How can a small helical protein grip a surface made mostly of loops, where proline, leucine and methionine lie beside histidine and charged groups of both signs? That is the problem this site on an MT-A70 family protein from Rhizobiaceae poses for a 63-residue minibinder. All structures and mutation outcomes here are computed, not measured.

Target sequence: MTDWFFDPLLPLHYEMIVIDIPWPFDLYSDAGAKKSASAHYDVMSAEQIRSLPVGQLASMDCLIYSWATAPHLPFAVECLKAWGFEYKSFMAWRKTTAAGKVRMGTGYRVRTTGEIVLVGTLGNPKQSHVPPTIFDGIAREHSRKPDEFYDLCDRVMPHARRADVFAREHRAGWHAFGNEVNKFNEVAA

Starting binder: MEEIEELFEAIAEIDAGDVMEFLKEVDELDREFESRGEMTPELQKELLKEVLKLAKKYAKRHK

Here is the predicted structure of the unmutated complex.
Amino acid sequence: MTDWFFDPLLPLHYEMIVIDIPWPFDLYSDAGAKKSASAHYDVMSAEQIRSLPVGQLASMDCLIYSWATAPHLPFAVECLKAWGFEYKSFMAWRKTTAAGKVRMGTGYRVRTTGEIVLVGTLGNPKQSHVPPTIFDGIAREHSRKPDEFYDLCDRVMPHARRADVFAREHRAGWHAFGNEVNKFNEVAA
Amino acid sequence: MEEIEELFEAIAEIDAGDVMEFLKEVDELDREFESRGEMTPELQKELLKEVLKLAKKYAKRHK
């Protein structure tokens, strides 16, 4: 539907939400904010992001996993709360190579070897598995999330109605929203 | 979609003491529609109509 920001996702439907916000950067010049027909939301202000109707997607009991980059972590926690979820904890993706070694990244203050997933709840979602804080996953294309994370989601809630918000890959068992939802399906095959 | 705006307008009028019962009934609708098979656009529209009908029922409960 044209007026619902999350079309084709359903309101009040999902017991598990994974969200990967395209966080705004003032560190980029306007060259990085180019518009295209497929980039309906690639330029959202901080206030627009905080005001997204993410909570309107949730069923009465909902677990949310919100990916966050280190520079935006304080703001990501604000957004989680503004969306109506209670912040509970976090997980960390330990990036590995295909050989299983730590993938050493770059960084000015710290060199990046992982990414953060915030954990939030609405109501009292029931889990079949309680994951450890740190999980290993093979780092592939830039901004592509690891299959090991989605395997973990399947263990946590094997039968949940699930939304993958700002997805870049369709996955069995997930309703996907995003303007790049097929980006990695053509690569990963 | 105007139905989703209408839905949240109706939800805003539900008495706070009834919200959990409403959400439980929505969860039951979600499970029932999921059991019908693939969530086609036609089934999605039907589900939204049922959820909206339910929201309006609860919005009028204490009026």

Mutations are always in the binder. Each variant is compared with its parent, the best design so far.

Predict the direction in which E2D/V26T/L47F shifts affinity for the target.

Result: Downward; predicted affinity drops. Thr26 in helix 2 only grazes target Leu12, as valine does. Phe47 in helix 3 adds a glancing contact with target Pro11, and Asp2 one with target Thr2. These marginal changes do not explain the decline.

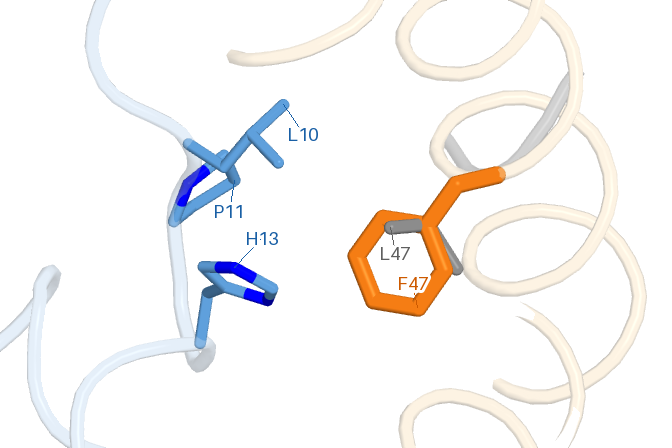
L47F near target Leu10, Pro11 and His13, with the old side chain gray, the new one orange and target residues blue. Only one of the repeated predictions is pictured each time, with dashes for its possible hydrogen bonds; a bond that most other predictions lack is treated as absent in the text.

Is D30E predicted to be harmful or helpful?

Result: Very harmful, apparently. Asp30 in helix 2 hydrogen-bonds to target His13, forms a salt bridge with target Arg161 and rests against both. With glutamate, the binder cannot be placed reliably. The charge is unchanged, which suggests that the extra methylene fits poorly.

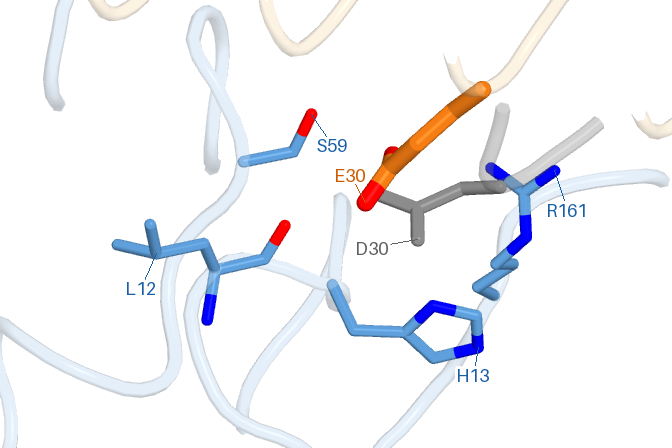
D30E beside target Leu12, His13, Ser59 and Arg161.

Would you expect L23Y/L47I/L48V to destabilise the binder–target complex?

Result: Yes, the modelled complex is greatly destabilised. Tyr23 in helix 2 reaches target Leu12 as well as Met60, Ile47 settles against target Leu10, and Val48 retains target Pro11. However, binder Lys24 leaves target Met60, and binder Asp27 loses its hydrogen bond to target Ser59. The bulky tyrosine may displace its neighbours, but its effect is not isolated.

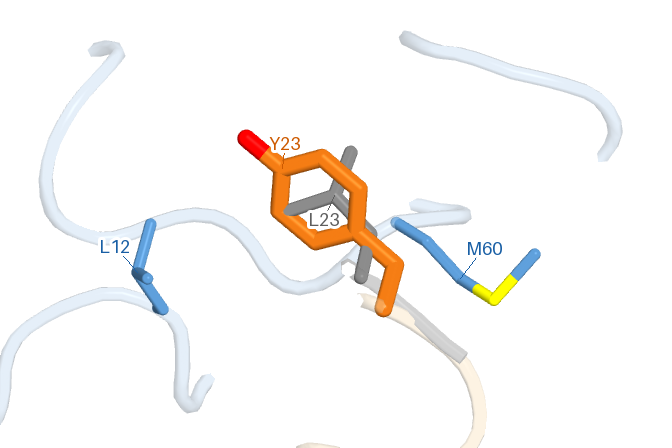
L23Y beside target Leu12 and Met60.

Will the target be bound less tightly in the prediction after M1D/A12E/D30R?

Result: Yes, predicted binding is far weaker, with no dependable arrangement of the complex. In the parent, binder Met1 only brushes the target's N-terminus and Ala12 has no steady partner. D30R is thus the likeliest of the three causes, as it puts a long, positive side chain beside target Arg161.

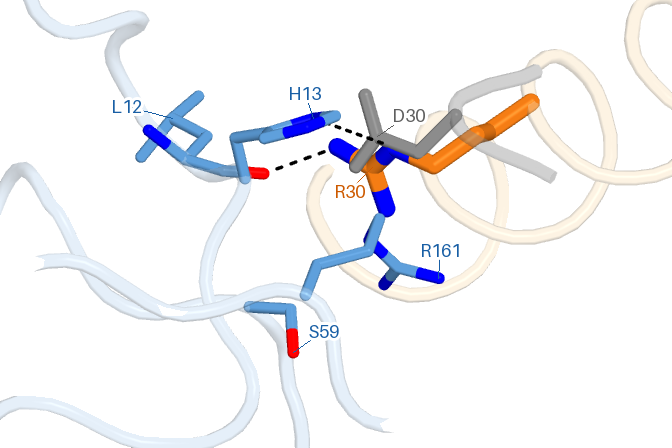
D30R with target Leu12, His13, Ser59 and Arg161.

Does D30S favour predicted binding or disfavour it?

Result: Favours it, and this variant becomes the parent. Ser30 gives up the salt bridge but keeps the hydrogen bond to target His13 and the packing against His13 and Arg161. Binder Glu34 now hydrogen-bonds to that histidine too, and binder Met39 meets target His175. A smaller side chain may let these neighbours settle closer.

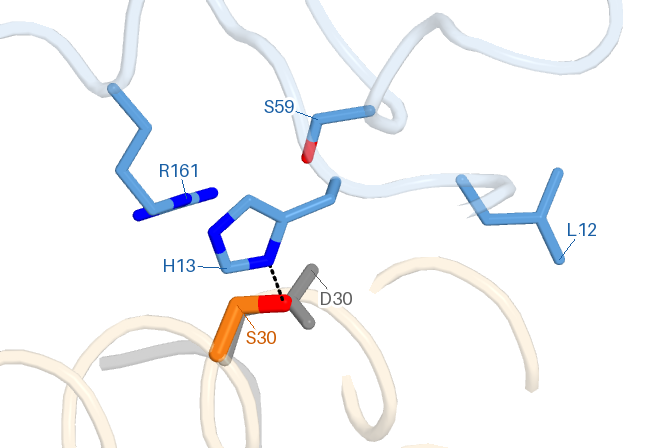
D30S among target Leu12, His13, Ser59 and Arg161.

In terms of predicted binding, is the K24R variant an improvement or a regression over the parent?

Result: Neither; it performs on par and is not kept. Both long, positive side chains lie against target Met60 from helix 2. A contact between binder Met1 and target Trp4 disappears at no evident cost.

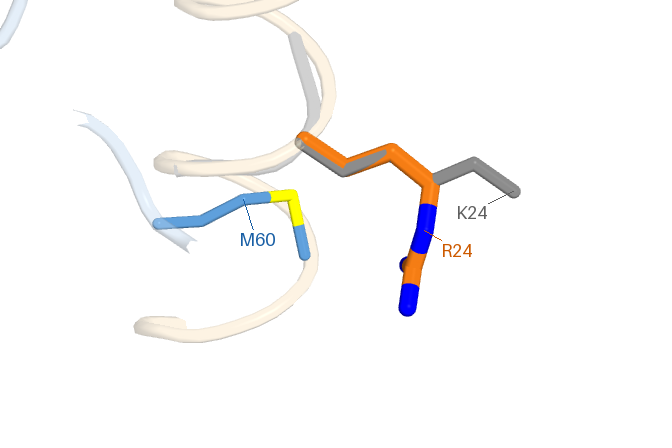
K24R next to target Met60.

Predict the direction in which Q44K/L48V/K56R shifts affinity for the target.

Result: Upward; predicted affinity rises, and all three helix 3 mutations join D30S in the parent. Lys44 keeps glutamine's packing against target Leu10 and adds a hydrogen bond to the backbone of target Pro8, whose carbonyl suits an ammonium donor. Val48 still meets target Pro11, binder Leu47 closes onto target Leu10, and position 56 remains without a steady partner. The new hydrogen bond is a plausible contributor, though the credit cannot be divided.

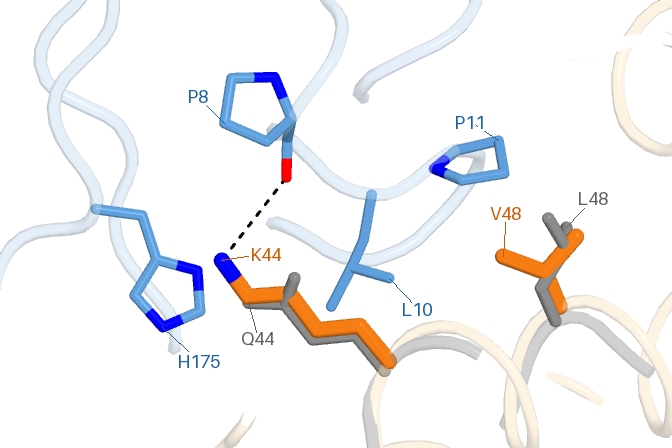
Q44K and L48V with target Pro8, Leu10, Pro11 and His175.

Is M1K/F8N/R31Q predicted to be harmful or helpful?

Result: Severely harmful, apparently, leaving no reliable binding geometry. In the parent, Phe8 in helix 1 covers target Pro11, Leu12 and Gln56, Arg31 in helix 2 forms a salt bridge with target Glu15, and binder Met1 is peripheral. Losing the aromatic ring, the ion pair or both could account for the decline.

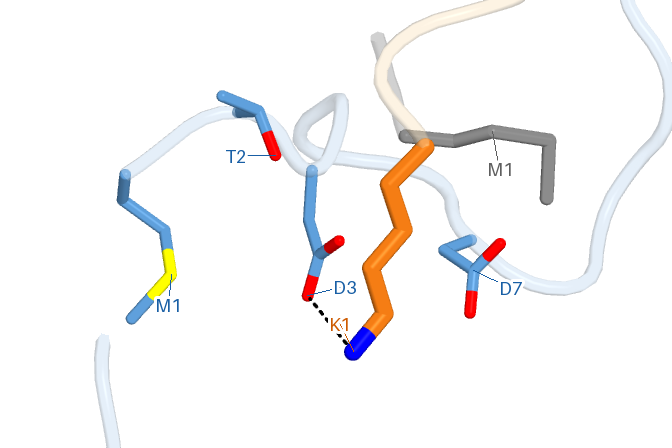
Binder M1K near target Met1, Thr2, Asp3 and Asp7.

Would you expect D27N to destabilise the complex?

Result: No, predicted stability stays about the same, and the parent keeps Asp27. Asparagine preserves the hydrogen bond to target Ser59 and the contact with Met60. It trades the salt bridge to target Arg161 for a hydrogen bond, but also removes a negative charge near target Glu15, so the effects may cancel.

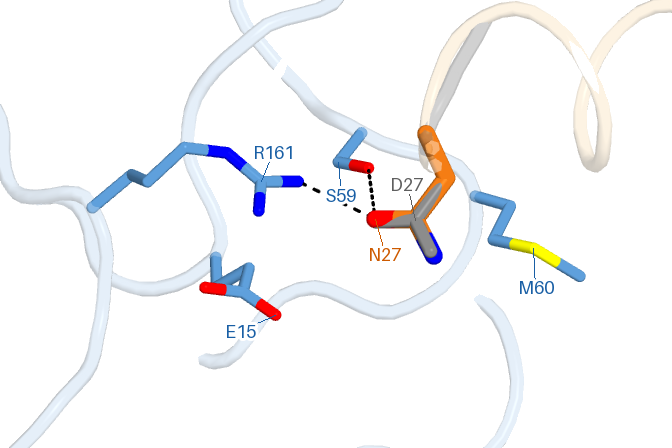
D27N among target Glu15, Ser59, Met60 and Arg161.

Is the target expected to be bound less tightly after E5V?

Result: No, about equally tightly in the prediction, so the parent stands. Glutamate and valine at this helix 1 position both merely skim target Thr2, leaving little to gain or lose.

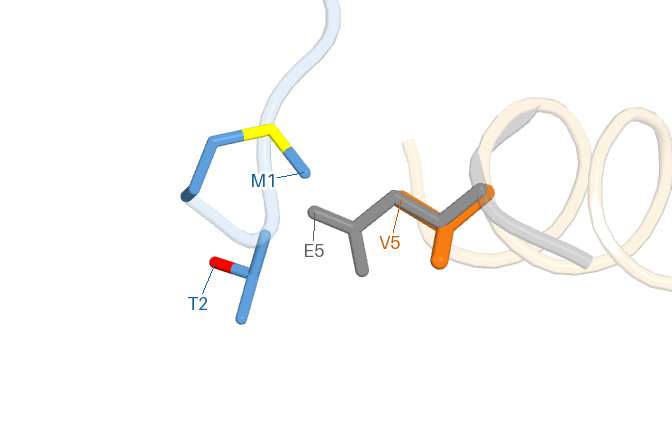
E5V near target Met1 and Thr2.

Does F8S/F22L/L47M favour predicted binding or disfavour it?

Result: Strongly disfavours it, and the binder's position becomes uncertain. All three parent residues press on one nonpolar stretch of the target: Phe8 on Pro11 and Leu12, Phe22 on Leu12, and Leu47 on Leu10. Serine removes the most hydrophobic surface, making F8S a suspect, but the others may contribute.

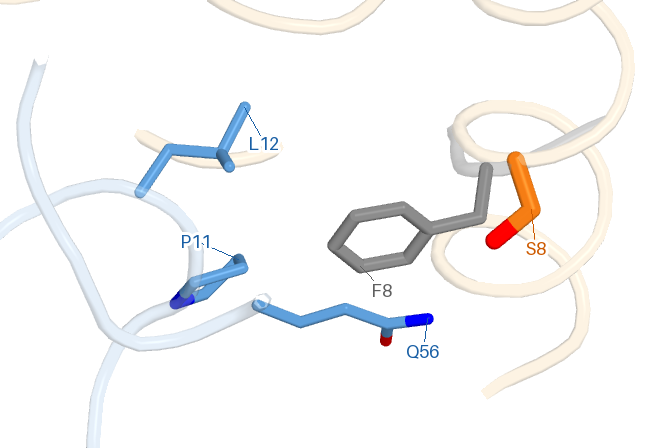
F8S beside target Pro11, Leu12 and Gln56.

For predicted binding, is the K44D variant an improvement or a regression over the parent?

Result: A large regression, with no trustworthy placement. Aspartate cannot donate lysine's hydrogen bond to the backbone of target Pro8. The earlier Gln44 manages without that bond, however, so the damage probably also reflects a negative charge near the carbonyl or a side chain too short to cover target Leu10.

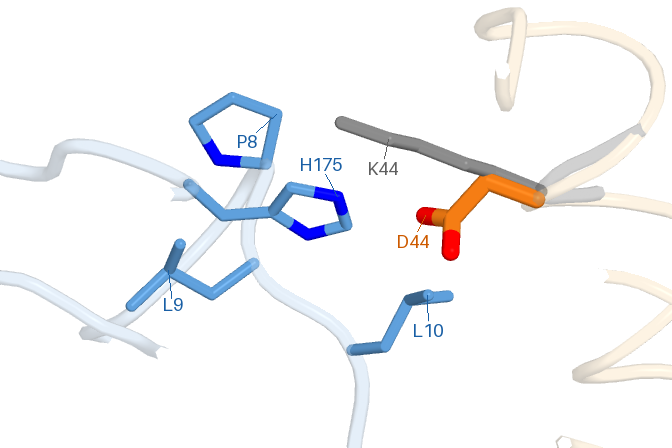
K44D laid onto the parent's pose, with target Pro8, Leu9, Leu10 and His175.

Predict the direction in which I11V shifts affinity for the target.

Result: Neither direction; computed affinity is essentially unchanged, and Ile11 stays. This helix 1 residue makes only faint contact with target Leu12 before and after, so one carbon fewer seems unimportant.

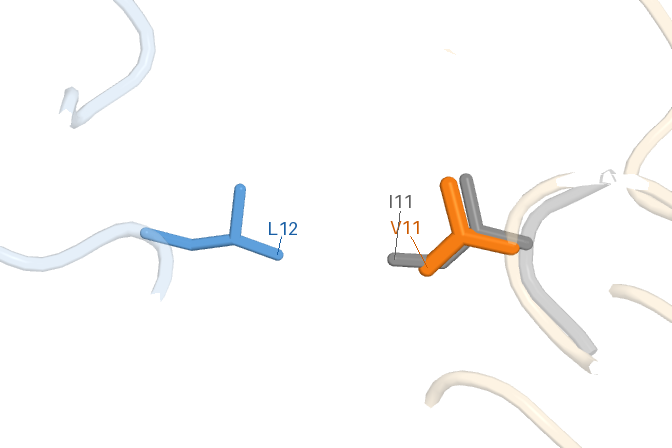
I11V next to target Leu12.

Is E34L predicted to be harmful or helpful?

Result: Very harmful, apparently. Leu34 in helix 2 still lies against target His13 and Arg161, but glutamate's hydrogen bond to His13 is gone, as is binder Ser30's packing against that histidine. Nonpolar contact seems a poor substitute for a carboxylate beside these polar, basic groups.

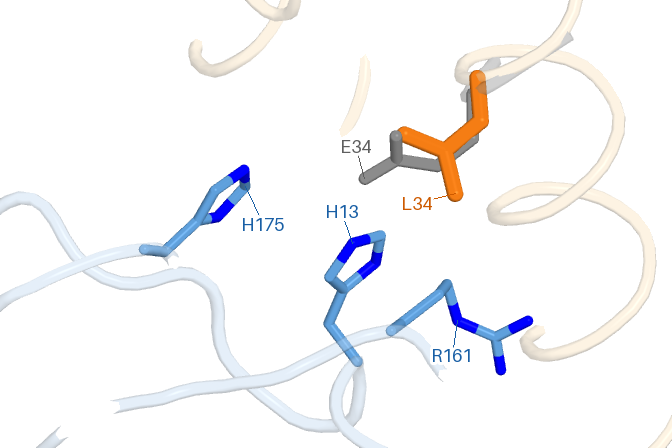
E34L with target His13, Arg161 and His175.

Would you expect D27Q/E34M/K44P to destabilise the complex?

Result: Yes, the predicted loss of stability is large, and no clear binding mode remains. Met34 and Pro44 remove the groups that hydrogen-bond to target His13 and Pro8, and proline may distort helix 3. Gln27 is longer than the aspartate that fits against target Ser59 and Arg161. Any of these could matter.

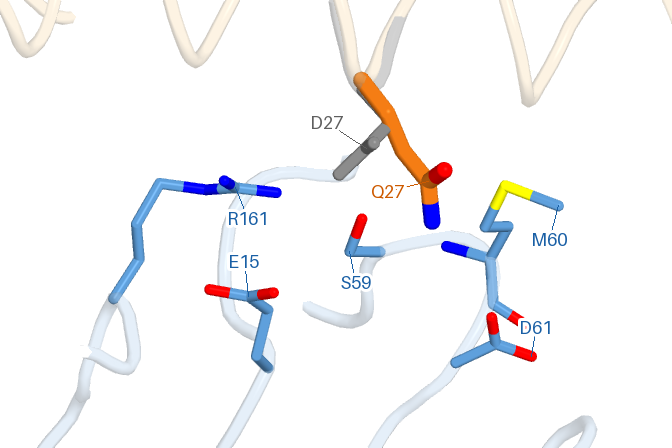
D27Q laid onto the parent's pose, with target Glu15, Ser59, Met60, Asp61 and Arg161.

Will the modelled binder hold the target less tightly after E2F/F8S/K44L?

Result: Yes, far less tightly by prediction, and without a well-defined orientation. Binder Glu2 hardly reaches the target in the parent. The likelier causes, inseparable here, are the loss of Phe8's ring from target Pro11 and Leu12 and of Lys44's hydrogen bond to target Pro8.

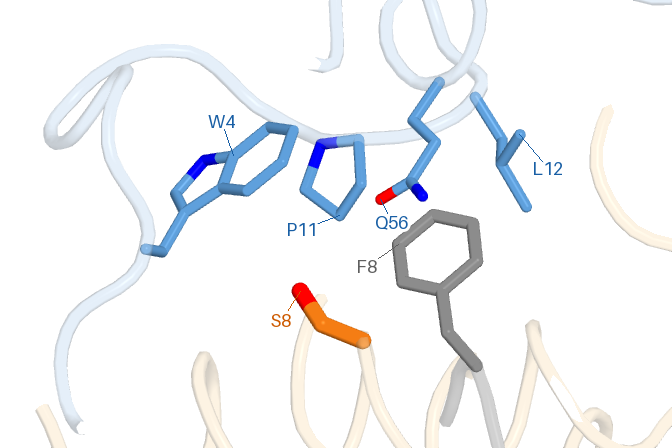
F8S with target Trp4, Pro11, Leu12 and Gln56.

Does E2L/D27E/E34L favour predicted binding or disfavour it?

Result: Disfavours it heavily, and no convincing complex emerges. E34L, which removes a hydrogen bond to target His13, is very damaging alone and may suffice. The effects of changing peripheral Glu2 and lengthening Asp27 near target Glu15 remain unknown.

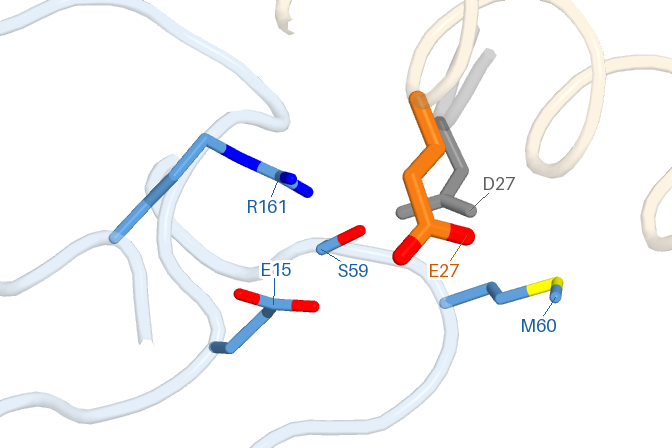
D27E among target Glu15, Ser59, Met60 and Arg161.

In terms of predicted binding, is the L7E/E34D/M39S variant an improvement or a regression?

Result: A steep regression, with the binder's placement unresolved. Glu7 puts a charge where leucine meets target Pro11, Asp34 may be too short to reach target His13, and Ser39 removes the loop methionine that touches target His175. Their shares cannot be separated.

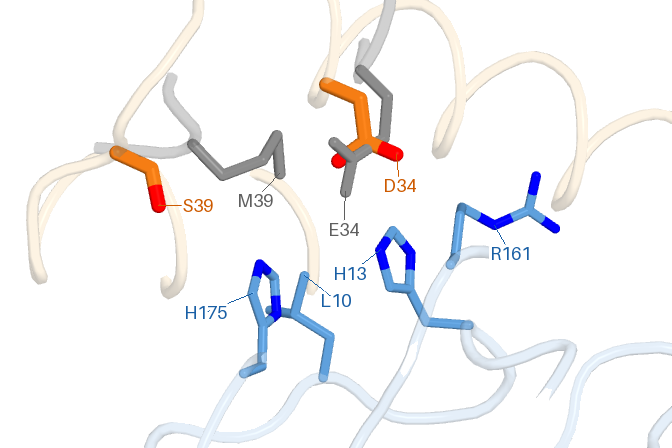
E34D and M39S with target Leu10, His13, Arg161 and His175.

The best design overall carries D30S/Q44K/L48V/K56R. It has a confidently modelled interface and is predicted to bind far better than the starting binder.

Final binder: MEEIEELFEAIAEIDAGDVMEFLKEVDELSREFESRGEMTPELKKELVKEVLKLARKYAKRHK

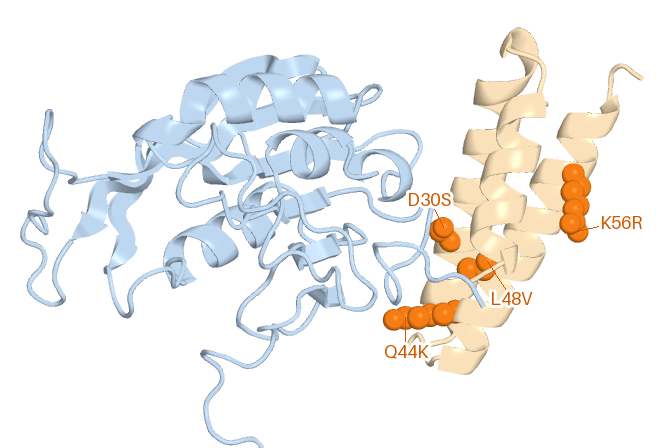
The final complex, with the target pale blue, the binder pale orange and side chains that differ from the start as orange spheres.

The predictions favour a binder that covers target Leu10, Pro11 and Leu12 with nonpolar side chains, here Ile4, Leu7, Phe8, Phe22, Leu47 and Val48. Binder Leu23 and Lys24 extend the packing to target Met60, and Met39 to target His175. Polar replacements at binder positions 7 and 8 look risky, although they appear only alongside other mutations.

Around target His13 and Arg161, the predictions favour a small hydrogen-bonding serine at binder position 30 and glutamate at 34, while position 27 accepts aspartate or asparagine. At 44 they point to a long donor such as lysine, able to cover target Leu10 and reach the backbone of Pro8. Binder positions 5 and 11 tolerate valine, and 24 tolerates arginine. The clearest things to avoid, each predicted to be very costly alone, are the longer glutamate at 30, nonpolar leucine at 34 and short, negative aspartate at 44.